A nanobody against halobacterial mannose-1-phosphate guanylyltransferase

The starting design was a 120-residue nanobody (VHH), modelled against strands and neighbouring loops of mannose-1-phosphate guanylyltransferase (GDP) from Halobacteria. All structures and binding effects described here were computed, not measured.

Target sequence: MTHVPITELLEELEATDAHHREALETESMTVEVGRYPSASAAPKNPHNEDELYYVLSGRGKLRVGDETHDIEGGDLVYVEPEMEHDFFAIEEEITVLIVFGSAVDPTSYGIRESAEHTSE

Starting design: DVQLVESGGGLVQPGGSLRLSCAASGDTSGIYYMGWYRQAPGKQRELVATITTDGTTYYADSVKGRFTISRDNAKNTVYLQMNSLRPEDTAVYYCNAVALVNDRFGEEYWGQGTLVTVSS

Predicted structure:
């Protein structure tokens, strides 16, 4: 499946009072939607993936390492691997698109087409 | 569940000091995040200060240098030392805690509040 109606997933989360749901998963990334009610920062253990948050709506703060950012709808936040982070001081429920990914050599698909396909 | 009980509020003159305490009881094993909010009459509730289990703090600009948050993890108690109090610090101060449910989010708990009045 390559098309995911994010608005419908968010409505389902609200209707069931759930906090996150996977939207899609591939070999190199997982995409989720999440809700952070006015109630919480969810402390996160360090992880070994790259992580992006795209803020769909809401307002609050996000701490990444020793930096604190005011967050609102339309913001994009990158969290590098192993970096501690948490949402806190939620003023208006935050909803986010979350992408976890693996590092990819940025020249790979251009060079792969021209260079070769070496055996593993 | 977690219960929060604040104490230490009262009437104080401008330039004075107060120390607020908030003790957490119940299922406190998951508490990661404790803090203080305040709400003045006719205003929205605002963040004052937060502290994590590992001692990372955040202060609202309006209180930096005057207020100090601290935490006794063994007692599950958070303190707010308020120095150089001003009339604009008059508010009901609420204790807040976030207890982890899993790696992704926590549940939020609130105390009943303690009134701080700064007036000559």
């Amino acid at each position: 499946m390559t098309h995911v109606p994010i608005t419908e997933l968010l409505e389902e989360l609200e209707a069931t009072d759930a906090h996150h749901r996977e939207a899609l998963e591939t070999e190199s990334m997982t995409v989720e939607v999440g809700r952070y009610p006015s109630a919480s920062a969810a402390p996160k253990n360090p992880h070994n993936e790259d992580e992006l948050y795209y803020v769909l709506s809401g307002r609050g703060k996000l701490r990444v390492g020793d930096e604190t950012h005011d967050i609102e709808g339309g913001d994009l936040v990158y969290v590098e691997p192993e970096m501690e982070h948490d949402f806190f001081a939620i003023e208006e429920e935050i909803t986010v698109l979350i992408v976890f990914g693996s590092a990819v050599d940025p020249t790979s698909y251009g060079i792969r087409e021209s260079a070769e396909h070496t055996s593993e | 569940d977690v219960q929060l009980v604040e104490s230490g509020g009262g009437l104080v003159q401008p330039g004075g000091s107060l120390r607020l305490s908030c003790a957490a009881s119940g299922d406190t094993s998951g508490i990661y995040y404790m803090g203080w909010y305040r709400q003045a009459p006719g205003k929205q509730r605002e963040l004052v200060a937060t502290i994590t289990t590992d001692g990372t703090t955040y202060y609202a600009d309006s209180v930096k240098g005057r207020f100090t948050i601290s935490r006794d993890n063994a007692k599950n108690t958070v303190y707010l030392q308020m120095n150089s109090l001003r009339p604009e610090d008059t508010a009901v101060y609420y204790c807040n805690a976030v207890a982890l449910v899993n790696d992704r989010f926590g549940e939020e708990y609130w105390g009943q509040g303690t009134l701080v009045t700064v007036s000559s």

Residues are numbered sequentially along each chain, not by an antibody scheme. In the binder's CDR1, Y32 lay against target P43 and Y33 against target F88. Framework L47 touched target K61, and Y58 in CDR2 covered target K61, T68 and F88, while binder D54 sat near the similarly charged target E84. In CDR3, L100, F105 and E108 rested on target P43, H19 and A39, respectively. Binder R104 formed a salt bridge with target E32 but also lay close to the positive charge of target K44.

The first design, G106Y in CDR3, was predicted to bind far more loosely than the start. Binder G106 had only grazed the target loop at S40, A41 and A42, and with tyrosine there the binder could not be placed reliably. A glycine with so little contact may still sit where a ring has no room.

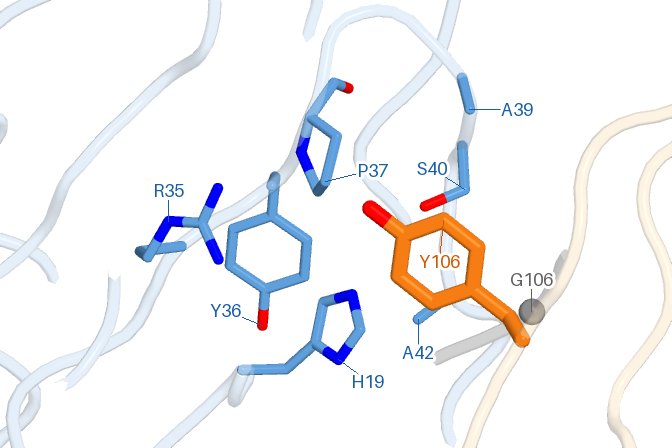
G106Y laid onto the starting pose, with the old residue gray, the new side chain orange and target residues, including H19, S40 and A42, blue. Dashes in these pictures mark polar contacts in a single prediction; some don't hold up in repeat predictions, and the text doesn't count them.

Incorporating L100Y/G106V was expected to reduce affinity sharply. Binder L100 had rested on target P43, and G106 beside the preceding stretch of the same target loop. Both CDR3 replacements added bulk, but no dependable pose emerged, and this pair alone could not show which was responsible.

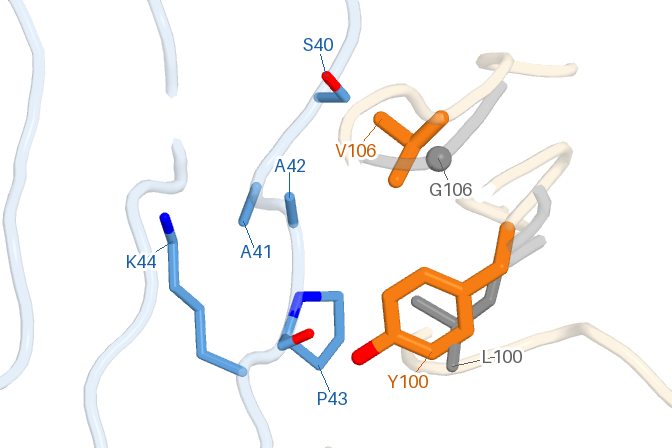
L100Y/G106V laid onto the starting pose, beside target residues S40 to K44.

With G106V alone, the modelled association seemed to deteriorate greatly, again without a settled pose. Valine next to target S40 to A42 was therefore enough to do the damage, which left the effect of L100Y unknown. Its branched side chain could have crowded the target or restricted the CDR3 backbone.

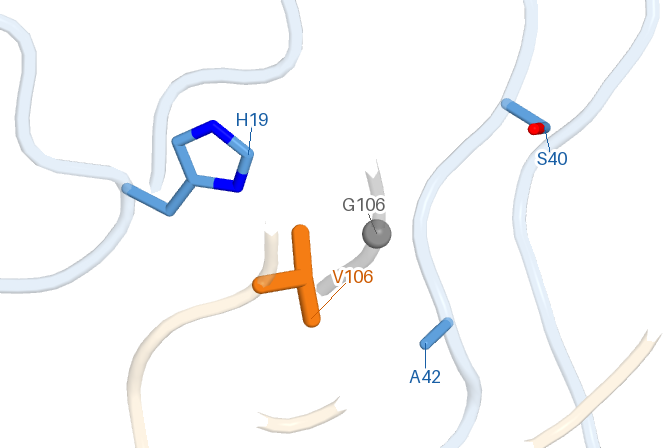
G106V with target H19, S40 and A42.

Y33L/L100Y was flagged as probably binding much more loosely than the start. It removed the aromatic ring that had met target F88 and put a larger, more polar side chain where leucine had met target P43. The binder's placement became uncertain, so neither replacement could be singled out.

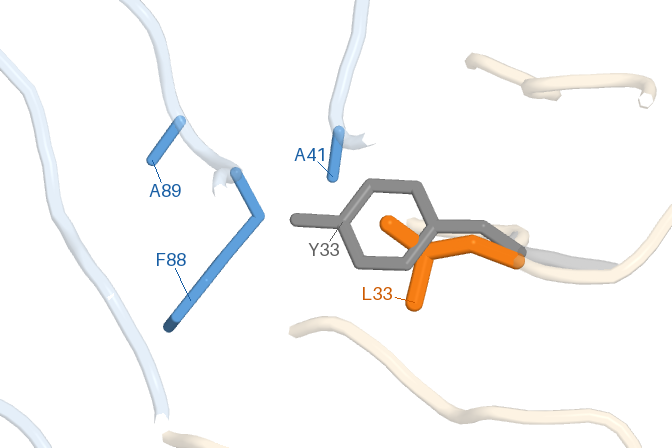
Y33L laid onto the starting pose, near target A41, F88 and A89.

Incorporating F105M/G106T was predicted to cut affinity heavily. The ring of binder F105 had lain against target H19, and methionine offered a flexible chain in place of that flat face. No reliable contacts could be read, although threonine, branched like valine, may have been poorly tolerated at binder position 106.

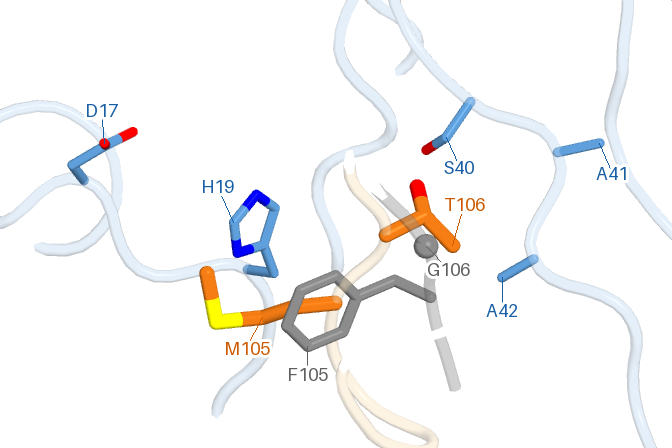
F105M/G106T laid onto the starting pose, near target D17, H19 and S40 to A42.

With Y33K/R104K, the computed association seemed to weaken severely. Binder Y33 gave up the ring that had touched target F88. Lysine at binder position 104 kept the positive charge, but lacked the reach and forked end of the arginine that had paired with target E32. Without a trustworthy pose, either change remained a possible cause.

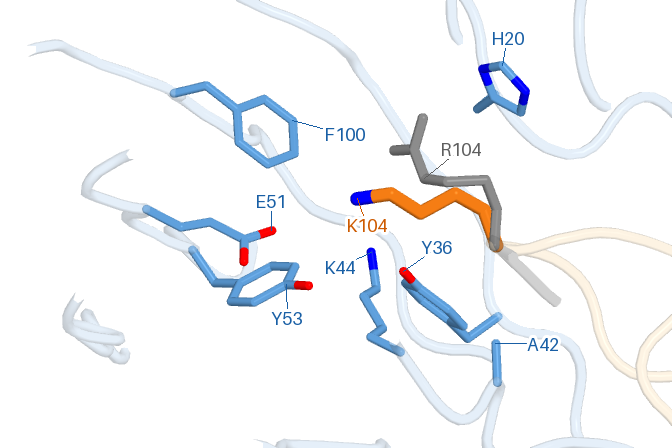
R104K laid onto the starting pose, among target residues including H20, K44, E51 and Y53.

G106A was predicted to be a far looser binder than the start, with no well-defined placement. Even a methyl group was poorly tolerated beside target S40 to A42. Taken with tyrosine and valine, this suggested either a very tight space or a backbone conformation that only glycine adopts easily.

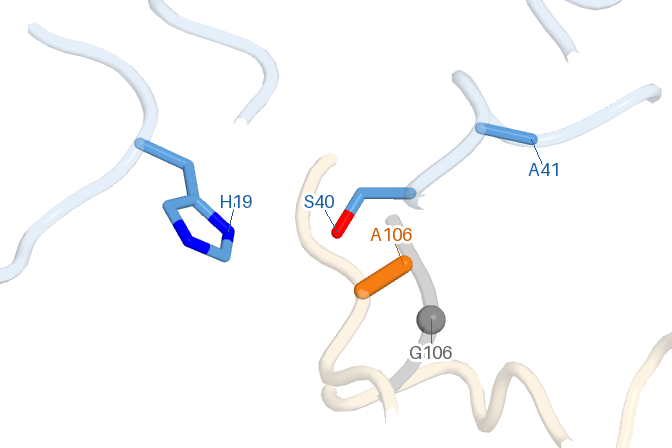
G106A with target H19, S40 and A41.

Incorporating V98L in CDR3 was expected to lower affinity greatly. Binder V98 had only brushed target A41, yet the longer leucine gave no credible pose. That light contact did not explain the loss, though leucine may have disturbed the shape of CDR3.

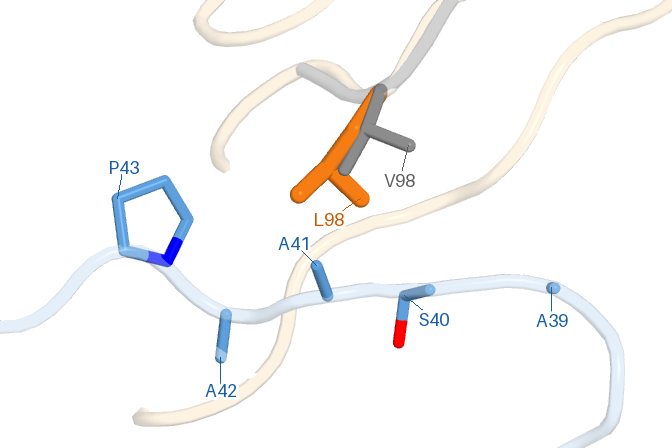
V98L laid onto the starting pose, beside target residues A39 to P43.

With Y58L/G106H, the modelled association seemed to deteriorate drastically, and the start remained the best design so far. Leucine replaced the broad CDR2 ring that had spanned target K61, T68 and F88, and the binder could no longer be positioned with confidence. Because binder G106 was also lost, the design said little about Y58 itself.

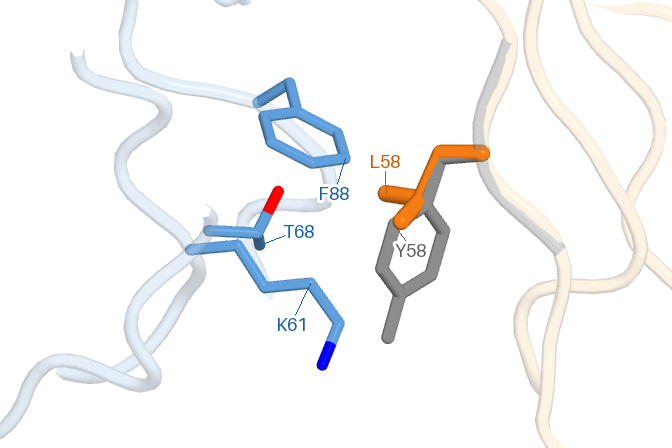
Y58L laid onto the starting pose, with target K61, T68 and F88.

Y32R in CDR1 was predicted to bind far more tightly than the start and became the best design so far. Arginine kept the contact that tyrosine had made with target P43 and added a hydrogen bond to target N45. Its long hydrocarbon stem and polar tip plausibly suited a proline with polar neighbours.

The interface also shifted around it. Binder Y33 gained hydrogen bonds to target R63 and D86 and settled against D86. Binder R104 was no longer close to the like charge of target K44, while binder L47 lost touch with target K61.

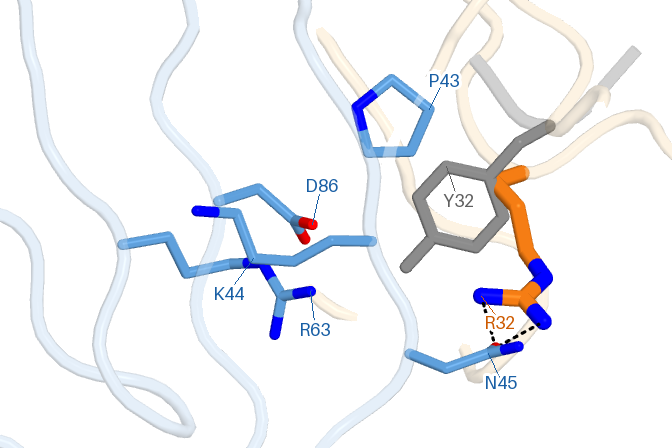
Y32R with target P43, K44, N45, R63 and D86.

Incorporating T56V/E108Q into the Y32R design was predicted to boost affinity, and both replacements were carried forward. In CDR2, threonine had touched target R63 and D66, whereas valine touched only D66. In CDR3, glutamate had rested on target A39 and hydrogen-bonded to target S40 and its backbone. The neutral glutamine instead bonded to the backbone of target A39 and lay against A41. Unlike glutamate, an amide can donate a hydrogen bond to a backbone carbonyl.

Elsewhere, binder R32 gained salt bridges with target E84 and D86, and binder T50 a hydrogen bond to target R63. Binder Y33 lost its bonds to target R63 and D86 and its contact with A41. The new charge pairing may have helped, but the gain could not be assigned to either replacement.

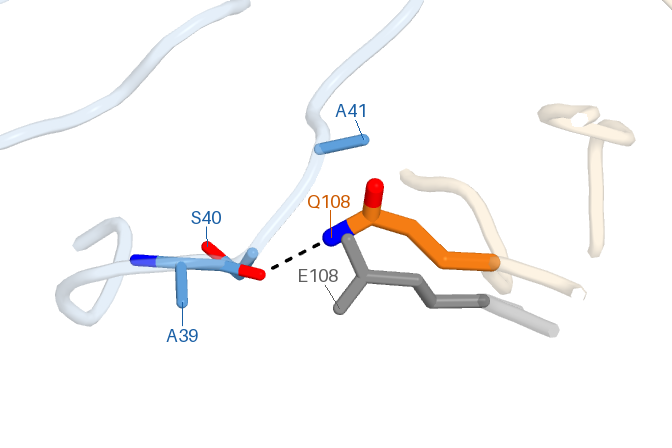
E108Q with target A39, S40 and A41.

With R32S/Y33D, the computed association seemed to fall far below that of the best design so far, and no convincing pose remained. Binder R32 had touched target P43 and E84, bonded to the backbone of K44 and paired with the charges of E84 and D86. Serine was probably too short to stand in, and it carried no charge. Binder Y33 had lain against target D86, so aspartate there may have added repulsion.

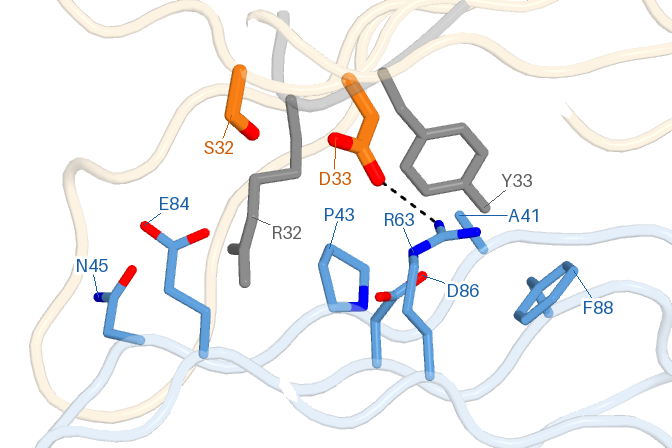
R32S/Y33D with target residues including P43, E84, D86 and F88.

T52F in CDR2 was flagged as probably tighter in the predictions and became the best design so far, joining Y32R/T56V/E108Q. Threonine had touched only target R63, whereas phenylalanine spread across R63, D86 and F88. The ring appeared to cover more of this strand surface, where even charged residues offer carbon atoms to rest against.

Binder D54 gained a salt bridge with target R63 and no longer sat near target E84. Binder Y33 traded its contact with target D86 for a hydrogen bond to the backbone of F87, and binder T50 traded its bond to target R63 for contact with F88.

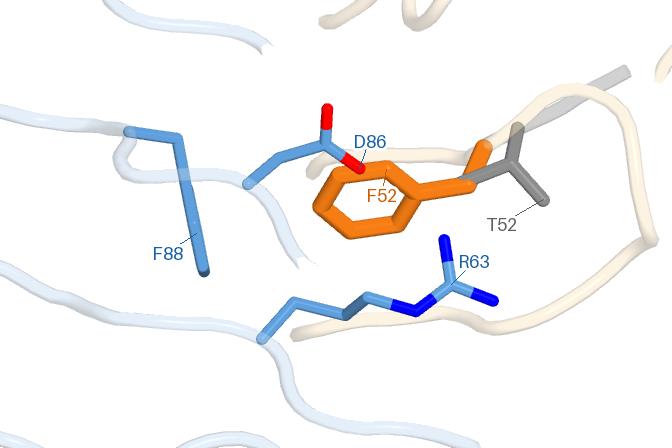
T52F with target R63, D86 and F88.

Incorporating F52Q was expected to reduce affinity, so phenylalanine stayed. Like the earlier threonine, glutamine reached only target R63. Binder Y33 lost its contacts with target F87 and F88, and binder D54 its salt bridge. New contacts from binder R32, L47 and T50 to target E84, A89 and R63, respectively, apparently did not compensate. Both polar alternatives thus pointed to the value of a broad hydrophobic face here.

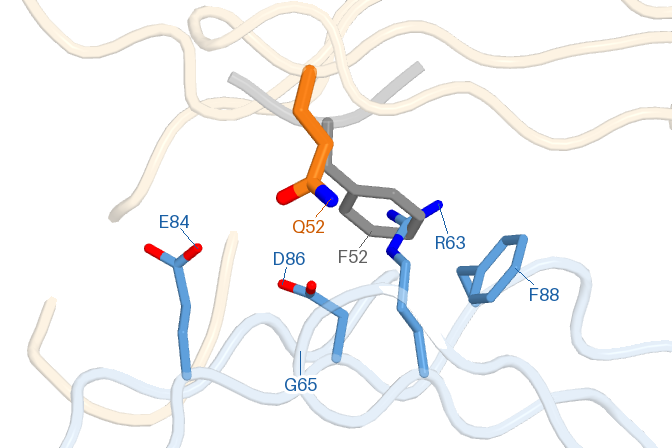
F52Q with target R63, G65, E84, D86 and F88.

With D103A in CDR3, the modelled association seemed to hold, and the best design so far kept its aspartate. Alanine lost the side-chain hydrogen bond to target N45, but still lay against it and preserved the bond between their backbones. Binder R104 gained a backbone hydrogen bond to target K44, while binder L100 lost contact with N45. Like charges drew close again, binder D54 to target E84 and binder R104 to target K44. On balance, the carboxylate appeared dispensable.

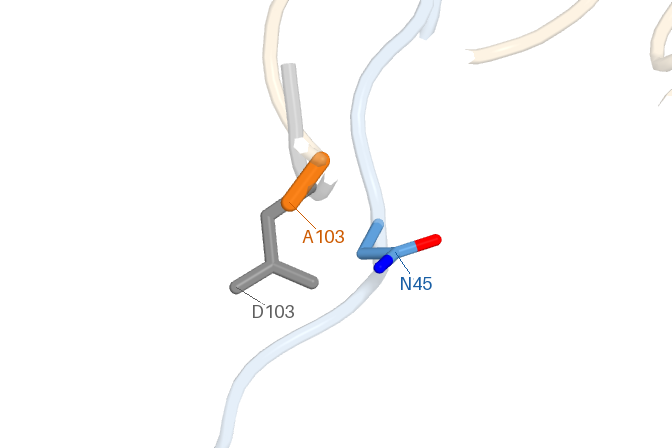
D103A with target N45.

L100N/Q108W was predicted to bind much more loosely than the best design so far and was dropped. Leucine had rested on target P43 and N45, whereas asparagine scarcely reached P43. Tryptophan lay against target A39 but gave up glutamine's hydrogen bond to that backbone and its contact with A41. Binder D103 also lost its hold on target N45, and binder D54 again neared target E84. CDR3 seemed less well seated, possibly through both replacements.

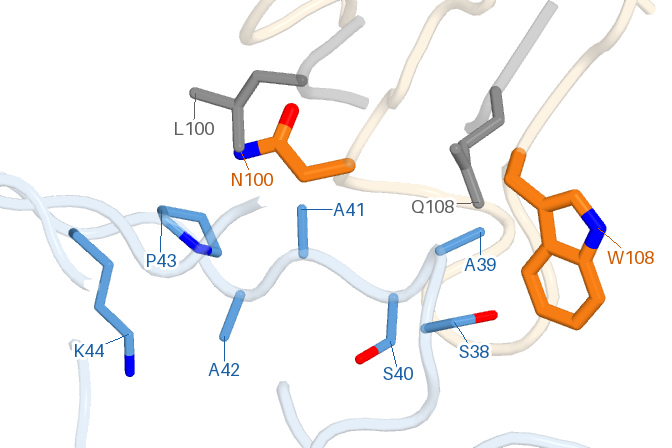
L100N/Q108W beside target residues S38 to K44.

Incorporating L100A was computed to reduce affinity, and leucine was retained. Alanine only skimmed target P43 and no longer touched N45. Binder G106 gained a backbone-to-backbone hydrogen bond with target A41, but binder D103 lost its equivalent bond with target N45, and binder R104 came away from target K44. Leucine's bulk probably both covered the proline and steadied the neighbouring part of CDR3.

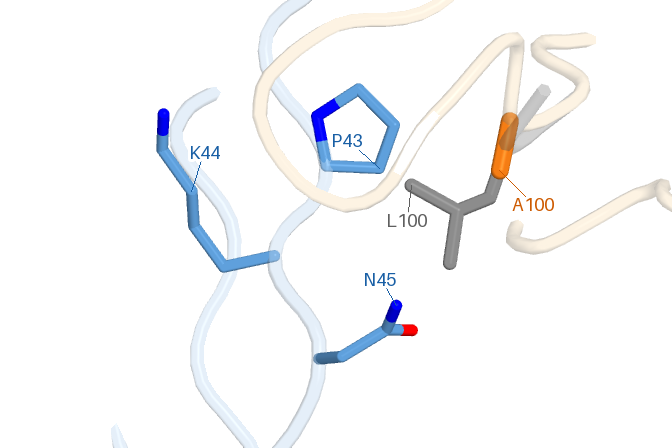
L100A with target P43, K44 and N45.

The best design overall was Y32R/T52F/T56V/E108Q. It was predicted to bind far better than the start, with a confidently modelled interface.

Final design: DVQLVESGGGLVQPGGSLRLSCAASGDTSGIRYMGWYRQAPGKQRELVATIFTDGVTYYADSVKGRFTISRDNAKNTVYLQMNSLRPEDTAVYYCNAVALVNDRFGEQYWGQGTLVTVSS

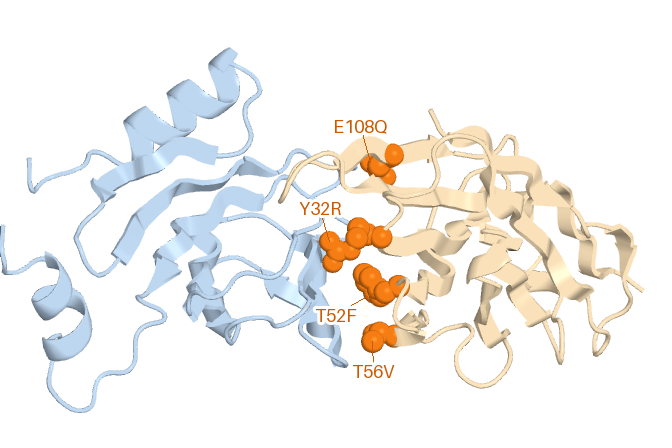
The whole final complex, with the target pale blue, the binder pale orange and the side chains of Y32R/T52F/T56V/E108Q as orange spheres.

For this target, the predictions favored a long, positive side chain at binder position 32, able to lie on target P43 and reach E84 and D86, and an aromatic ring at binder position 52 across target R63, D86 and F88. They also favored leucine's hydrophobic bulk at binder position 100, against target P43 and N45. Binder V56 and Q108 were favored as a pair, while position 103 appeared to act mainly through its backbone and accepted alanine.

The predictions argued against adding a side chain at binder G106, lengthening V98 to leucine, shrinking L100 or making position 52 polar. Binder Y33, Y58 and F105 supplied rings against target F88, K61 and H19, respectively, and binder R104 paired with target E32. These residues were replaced only in pairs with other changes, all predicted to bind far worse, so keeping them was the cautious reading even though their individual worth remained unresolved.